The target was a Bet v I/Major latex protein domain-containing protein from Sesamum, possibly a single domain of it, with the sequence: MEGVVSREIEVKVSASETWKAYGSLLLAQIGVDAFPDKYSGFKVLQGDGYAGTIIQVFFAPGVEGPPSYKEEFLVVDDVKRVKVGKFIEGGVLEQGFKSYVVTLEAIEKEGKKNECIMKGSIE

The starting binder was a 124-residue nanobody (VHH): EVQLLESGGGEVQPGGSLRLSCAASGFTFSYHVMSWYRQAPGKQREWVSTIYSSGFAFYAESVKGRFTISRDNAKNTLYLQMSSLRAEDTAVYYCARIQFGFFPGNYDEEDIVWGQGTLVTVKP

Computed backbone of the complex, before any changes:
């Protein structure tokens, strides 16, 4: 149960515009919007979207396992466009993971400022 | 049966405006990410804009500031308000339903349900 898994996906919006949504609390709303069979909602338990923010994300009815998880934002760096979140309660922590840390990064593409690469990593 | 029916296309002068509509049926509209695409003569279909069920939206750079995507979940209708139209906006515009549409403009073909299209012609 150790390792780092990462994935890069091309996005047809600039790194700056993409980060404005995915580097903020809108990321959680976009996830709920995009995966309504998996997530039913979220709420902010503390913070404003920067480091120290804690959110609780609720799973949709019928999803097996714990009803929600909590995630703390450890890093939100608007200059480097990097966000690091750590699961602190529920979710995969109740399914055998000792630690679950997600890093999200928006990377400018060379020569294509109106597009970017989104890199996600899990450790 | 899933159906997406676009309307509102037509001819317009440069600098003009048009509003496209897409009537959706056969699925729970409010659960899906919706997009507009367009295809100019002789070109590949290209992404224009995406709107999430919450109302948040992304735009391709070529239309940013000129086009506004919106949705009315109670009426199962997607809209595209186009303004400051240019000759390069001439295309068939397609309404699209996106399954698993987390990132804008990067969707697998099998996750897209297409409408029939509506022609927009911006006169030279």
């Amino acid at each position: 149960m150790e390792g780092v898994v990462s994935r890069e996906i091309e996005v047809k919006v600039s790194a700056s515009e993409t980060w404005k949504a995915y580097g903020s609390l809108l990321l959680a709303q976009i996830g709920v919007d995009a995966f309504p069979d998996k997530y039913s909602g979220f709420k902010v338990l503390q913070g404003d979207g920067y480091a120290g923010t804690i959110i609780q994300v609720f799973f949709a009815p019928g999803v097996e396992g714990p009803p929600s998880y909590k995630e703390e934002f450890l890093v939100v760096d608007d200059v480097k466009r990097v966000k690091v979140g750590k699961f602190i309660e529920g979710g995969v922590l109740e399914q055998g993971f000792k630690s679950y840390v997600v890093t999200l990064e928006a990377i400018e593409k060379e020569g294509k400022k109106n597009e970017c690469i989104m890199k996600g990593s899990i450790e | 049966e899933v159906q997406l029916l676009e309307s509102g296309g037509g001819e317009v002068q440069p600098g003009g405006s048009l509003r496209l509509s897409c009537a959706a049926s056969g699925f729970t509209f409010s659960y899906h990410v919706m997009s507009w695409y367009r295809q100019a003569p002789g070109k590949q279909r290209e992404w224009v804009s995406t709107i999430y069920s919450s109302g948040f939206a992304f735009y391709a750079e070529s239309v940013k500031g000129r086009f506004t995507i919106s949705r009315d979940n109670a009426k199962n209708t997607l809209y595209l308000q186009m303004s400051s139209l240019r000759a390069e906006d001439t295309a068939v515009y397609y309404c699209a339903r996106i399954q698993f549409g987390f990132f804008p403009g990067n969707y697998d073909e099998e996750d897209i349900v297409w409408g029939q299209g509506t022609l927009v012609t911006v006169k030279p």

The site combined a helical stretch of the target (Ala21 to Ala34), the adjoining Phe35, and strand and loop residues including Ile9 to Val13 and Met118. The nanobody's CDR2 lay against the helical part, while CDR3 reached both helices and strands. Residues are numbered sequentially along each chain, not by an antibody scheme.

Every structure and effect on binding described here was computed, not measured. Each variant was built on the best design so far, called the reference, and compared with it.

## Variant 1: F58S+F102E

F58S+F102E scored far below the starting design. Binder Phe58 had rested on target Val13, Ala21 and Tyr22, and binder Phe102 among Tyr22, Leu27, Ile30 and Phe35. The variant could not be placed reliably. Losing two rings and bringing a charge into a nonpolar patch were plausible causes, but their effects were not separated.

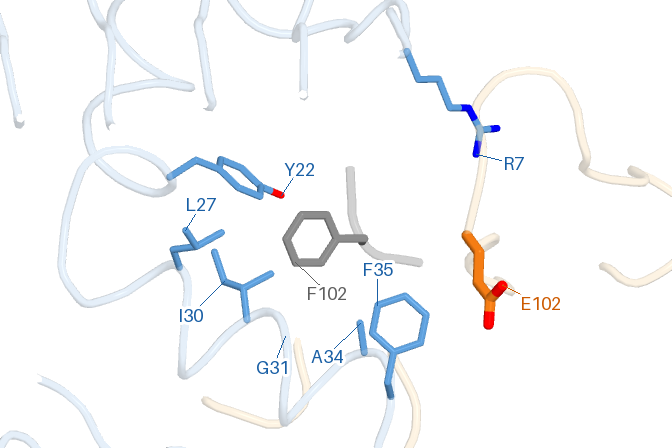
F102E overlaid on the reference pose near target Tyr22, Leu27, Ile30 and Phe35, with the old side chain gray, the new one orange and target residues blue. Each close-up shows one of several predicted models, with close polar atoms joined by dashes; the text follows the consensus of the predictions, so the two can differ.

## Variant 2: H32S+F100A

H32S+F100A ranked higher and became the reference. In CDR1, His32 had made no stable contact, whereas Ser32 grazed target Asp33. In CDR3, Ala100 still met target Phe35. Binder Val33 gained contacts with target Asp33 and Ala34, and a backbone hydrogen bond to Asp33 shifted from binder Ser54 to Ser53, although some CDR2 packing was lost. Smaller side chains may have let the loops settle better, but neither change could be credited alone.

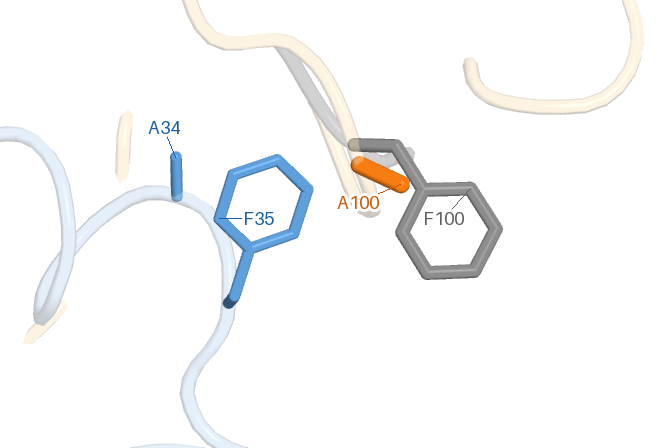
F100A beside target Ala34 and Phe35.

## Variant 3: S54F

With S54F, predicted affinity increased, and the change was carried forward. Ser54 in CDR2 had only brushed target Leu26 and Asp33, while phenylalanine lay against Leu26, Gln29, Ile30 and Asp33. The ring probably buried a partly hydrophobic helical surface that serine was too short to cover.

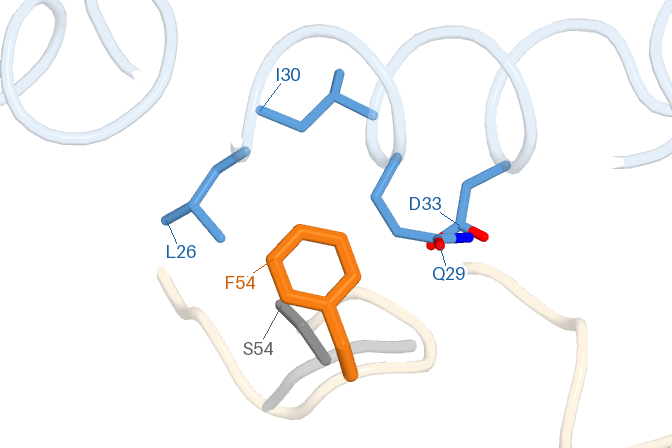
S54F with target Leu26, Gln29, Ile30 and Asp33.

## Variant 4: F102N

F102N ranked far lower than the reference. Binder Phe102 had contacted target Tyr22, Leu27, Ile30, Gly31 and Phe35, with its backbone hydrogen-bonded to Tyr22. No dependable binding mode emerged with asparagine, whose small polar amide presumably could not fill this hydrophobic hollow.

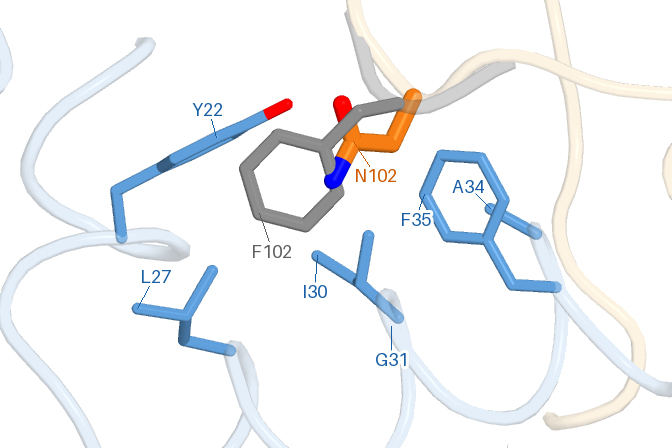
F102N among target Tyr22, Leu27, Ile30 and Phe35.

## Variant 5: V33S

Predicted affinity decreased sharply with V33S. Val33 in CDR1 had leaned on target Asp33, and the serine variant's placement was uncertain. Although serine can hydrogen-bond to aspartate, the result suggested that valine's nonpolar bulk mattered more, either for contact or for supporting neighbouring loops.

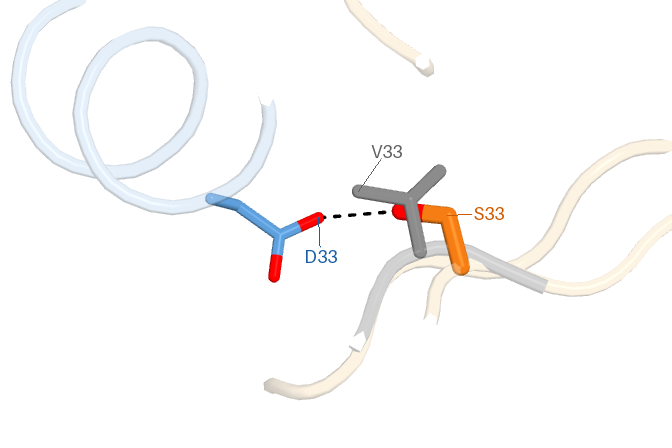
V33S next to target Asp33.

## Variant 6: Y52M+F103R

The pair Y52M+F103R scored far below the reference and gave no convincing complex. Binder Tyr52 had hydrogen-bonded to target Tyr22 and touched Ile30 and Asp33, while binder Phe103 had covered Ile9, Val11, Tyr22 and Met118. Methionine lacks the hydroxyl, and arginine would bring charge to a hydrophobic strand surface, so either could have been responsible.

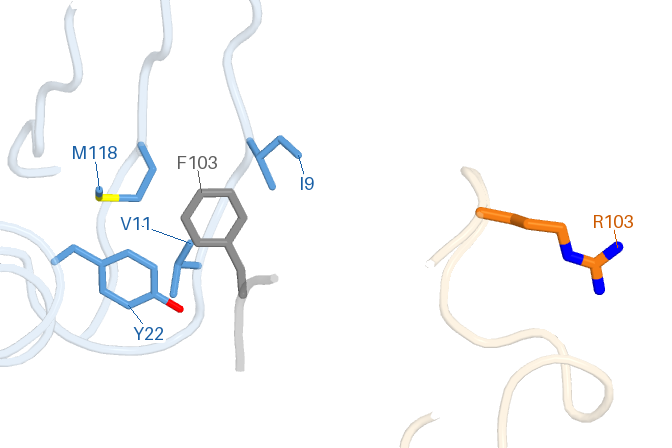
F103R superimposed on the reference pose, with target Ile9, Val11, Tyr22 and Met118.

## Variant 7: F56R

F56R caused a large decrease in predicted affinity. Phe56 in CDR2 had sat on target Ala21 and Leu26, and the variant had no well-defined position on the target. Arginine was probably a poor match for these nonpolar residues, and nearby target Lys20 may have repelled it.

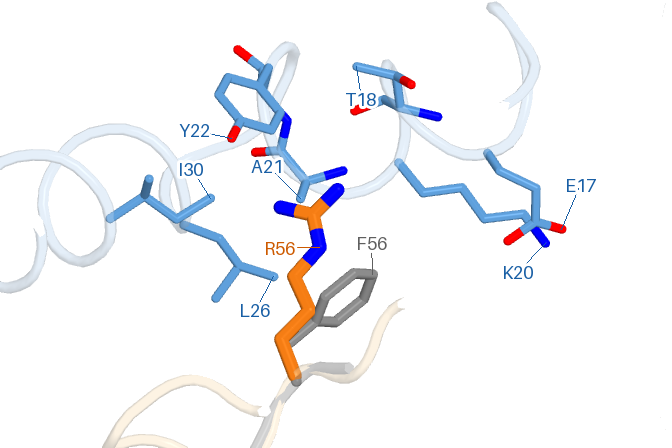
F56R overlaid on the reference pose near target Lys20, Ala21 and Leu26.

## Variant 8: G101P

G101P ranked lower. Gly101 in CDR3 had formed a backbone-to-backbone hydrogen bond with target Ala34, whereas proline only skimmed Ala34 and Phe35. Among other shifts, binder Phe102 lost contact with Phe35. Proline has no backbone NH and restricts loop geometry, either of which could explain the missing bond.

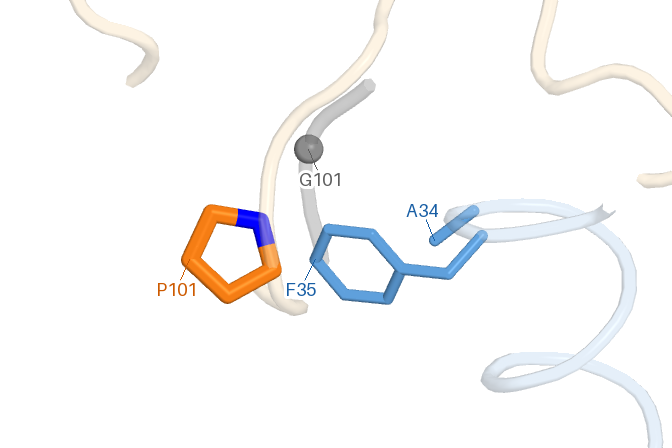
G101P beside target Ala34 and Phe35.

## Variant 9: P104F

With P104F, the design scored far below the reference. Pro104 in CDR3 had fitted against target Val11 and Tyr22, and its replacement left no trustworthy arrangement. Phenylalanine is also hydrophobic, so excess size or the loss of proline's backbone constraint was the likelier problem.

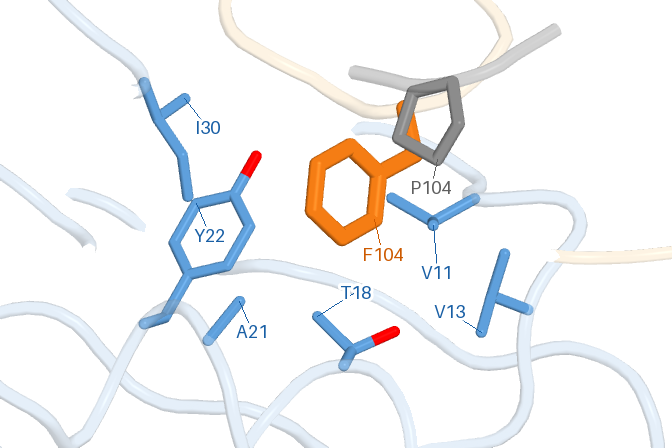
P104F with target Val11, Val13 and Tyr22.

## Variant 10: F103R+P104G

F103R+P104G ranked far lower and could not be positioned with confidence. The two original CDR3 residues had together covered target Ile9, Val11, Tyr22 and Met118. Arginine added charge, while glycine removed packing surface and probably loosened the loop. Both variants containing F103R fared badly, but neither isolated it.

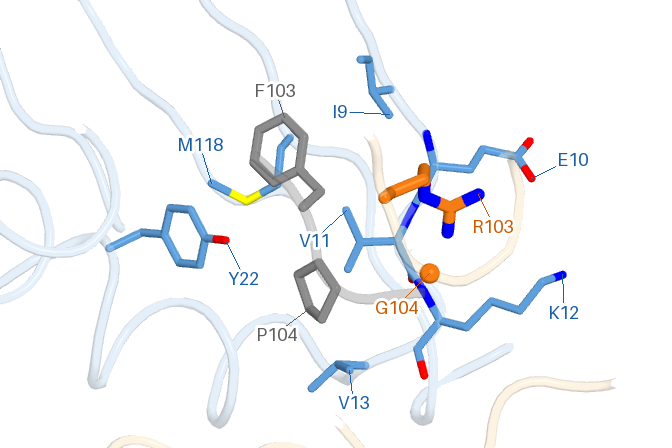
F103R+P104G laid onto the reference pose near target Ile9, Val11, Tyr22 and Met118.

## Variant 11: F54N

Predicted affinity decreased greatly with F54N. The binder's ring had covered target Leu26, Gln29, Ile30 and Asp33, and no reliable complex was obtained with asparagine. Lost hydrophobic burial probably contributed, but could not be the whole explanation, since the small, polar serine had earlier been tolerated here.

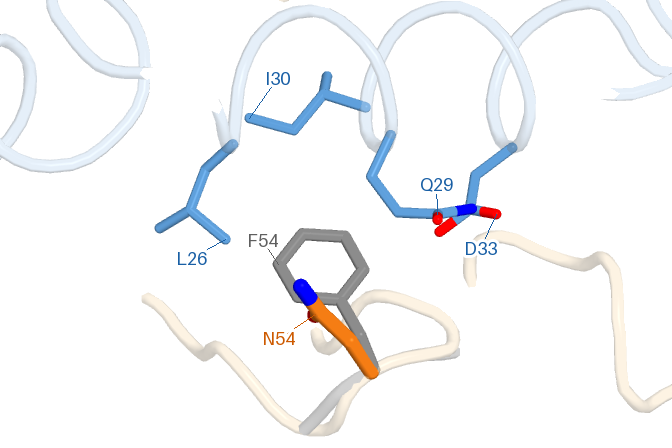
F54N facing target Leu26, Gln29, Ile30 and Asp33.

## Variant 12: F54I+N106L

F54I+N106L scored far below the reference, with its binding mode unresolved. Branched isoleucine may not have reproduced the flat contact of binder Phe54 with the helix. In CDR3, Asn106 had touched target Ile9 and hydrogen-bonded to the Glu10 backbone, a bond that leucine's side chain cannot make. The loss could not be assigned to either change.

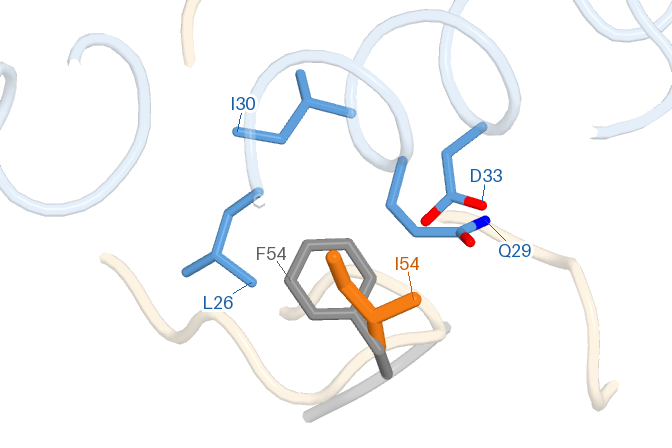
F54I superimposed on the reference pose, with target Leu26, Gln29, Ile30 and Asp33.

## Variant 13: A100N

A100N scored above the reference and replaced it. Binder Ala100 had by now only grazed target Ala34, whereas Asn100 formed a backbone-to-backbone hydrogen bond with it and rested on Phe35. Binder Val33 and Pro104 gained contacts with target Ala34 and Val13, respectively, and binder Phe56 traded Leu26 for Lys20. Because the new bond used main-chain atoms, asparagine may have helped by favoring a suitable loop shape.

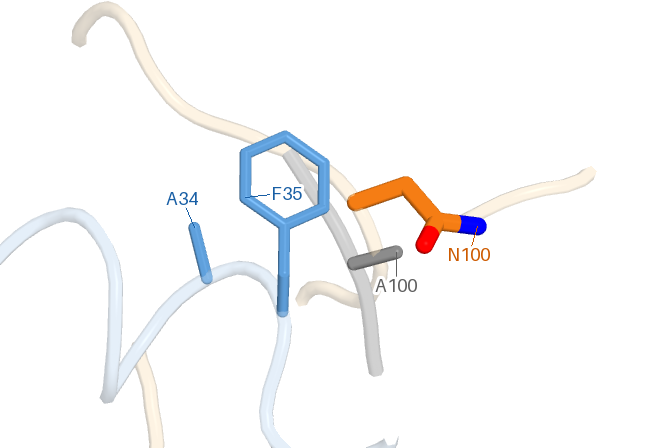
A100N beside target Ala34 and Phe35.

## Variant 14: S53T

S53T decreased predicted affinity. Threonine kept both hydrogen bonds from this CDR2 position to target Asp33 and added packing there. However, binder Tyr52 lost its hydrogen bond to target Tyr22, and binder Val33 its contact with Ala34. The extra methyl group may have displaced the loop, at a cost that new contacts did not repay.

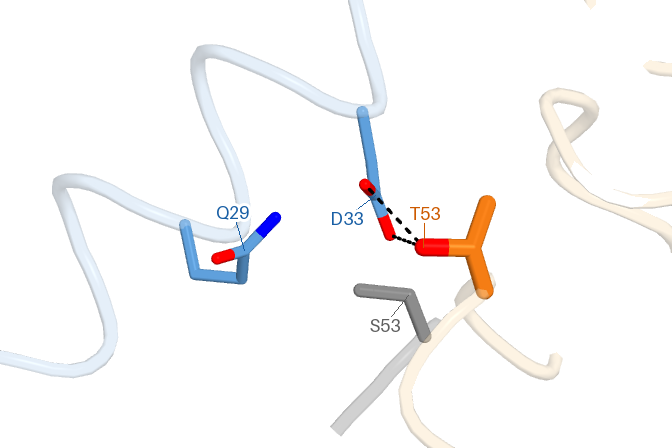
S53T near target Gln29 and Asp33.

## Variant 15: S32D+S53N

The combination S32D+S53N ranked lower. Binder Asp32 lost serine's light contact with target Asp33, possibly through charge repulsion. Binder Asn53 retained the backbone hydrogen bond to Asp33 but not the side-chain one, and the bond from binder Tyr52 to target Tyr22 again disappeared. This was consistent with crowding at position 53, although S32D may also have contributed.

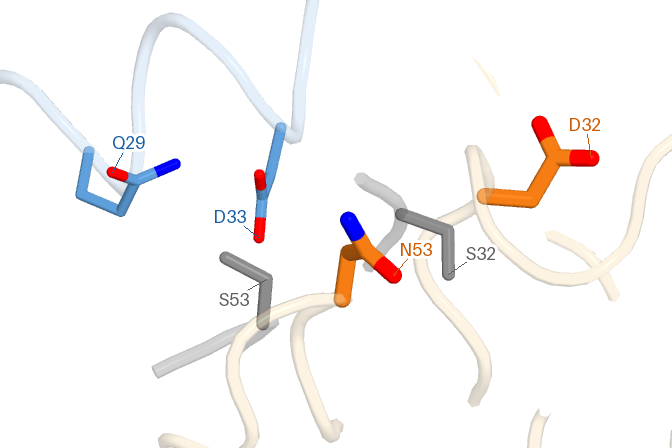
S32D+S53N with target Gln29 and Asp33.

## Variant 16: Y31N

Y31N scored about level with the reference and was not retained. Tyr31 in CDR1 had lightly touched target Gln29, Val32, Asp33 and Pro36, and asparagine still brushed all but Val32. Binder Phe58 gained a contact with target Glu17. The ring at this peripheral position appeared to contribute little.

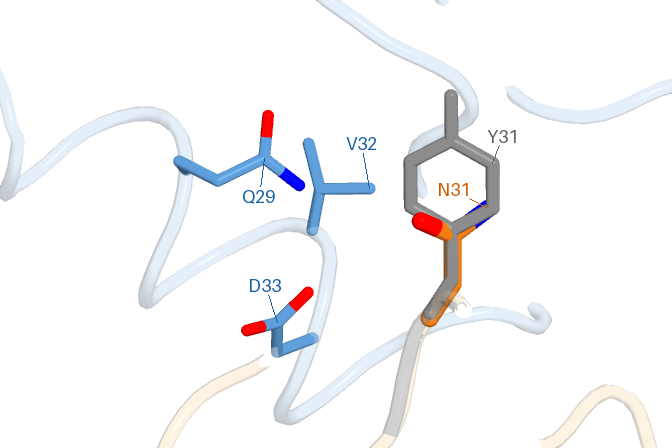
Y31N near target Gln29, Val32 and Asp33.

## Variant 17: V33A+N100H

Predicted affinity decreased steeply with V33A+N100H. Binder His100 preserved the backbone bond to target Ala34 and the contact with Phe35, but binder Ala33 lost valine's packing against Asp33 and Ala34. Together with V33S, this pointed toward the missing valine, without excluding a cost from histidine.

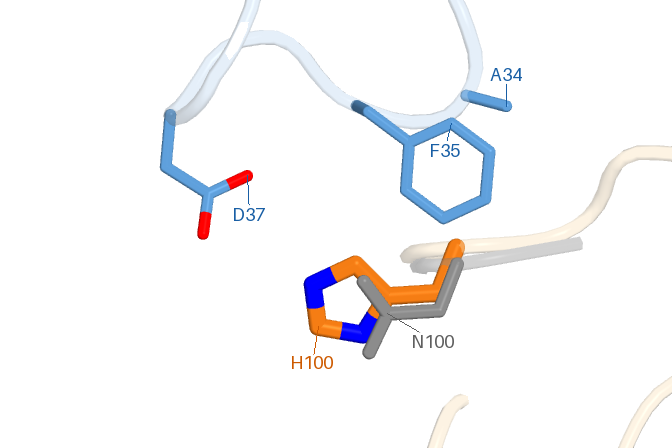
N100H with target Ala34, Phe35 and Asp37.

## Variant 18: S32N

S32N ranked lower than the reference. The faint contact of binder Ser32 with target Asp33 vanished, and binder Val33 no longer reached Ala34. A small residue may fit best here, although such minor contact differences explained the result only weakly.

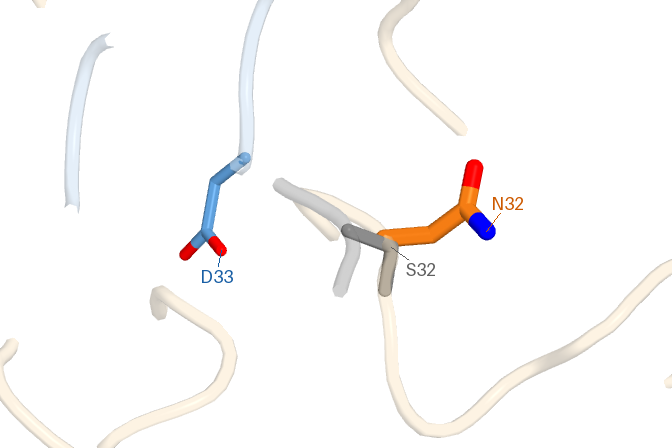
S32N next to target Asp33.

## The resulting design and its interface

The best design carried H32S+S54F+F100N relative to the start and ranked far higher than it, with moderate confidence in the predicted interface. Its sequence was: EVQLLESGGGEVQPGGSLRLSCAASGFTFSYSVMSWYRQAPGKQREWVSTIYSFGFAFYAESVKGRFTISRDNAKNTLYLQMSSLRAEDTAVYYCARIQNGFFPGNYDEEDIVWGQGTLVTVKP

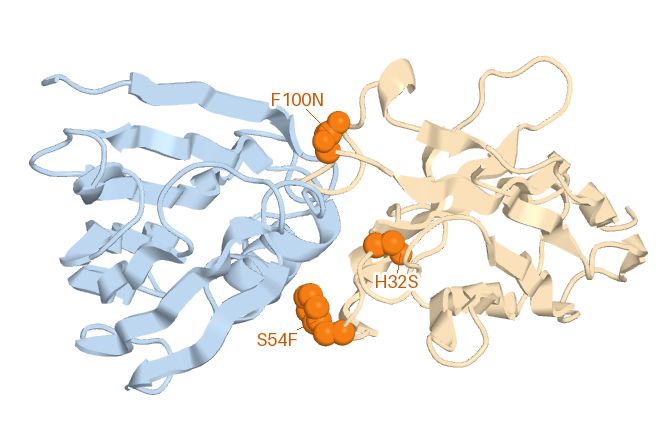
The final complex, with the target pale blue, the binder pale orange and side chains that differ from the start as orange spheres.

The predictions favored a binder that covered this target's nonpolar surface with rings. Single changes supported Phe102 in the hollow around target Tyr22, Leu27 and Ile30, Phe54 and Phe56 along the helical face, and compact Pro104 against Val11. Binder Tyr52, Phe58, Phe103 and Asn106 also belonged to the interface, but were changed only in pairs, so their individual importance remained less certain.

Around target Asp33 and Ala34, the predictions favored close fit and hydrogen bonding: valine at binder position 33, small serines at 32 and 53, asparagine at 100 and glycine at 101. Position 31 tolerated a smaller polar residue. The changes to avoid, on these predictions, were charged or polar replacements for the contacting phenylalanines, added bulk at 32, 53 or 104, a smaller side chain at 33, and proline at 101.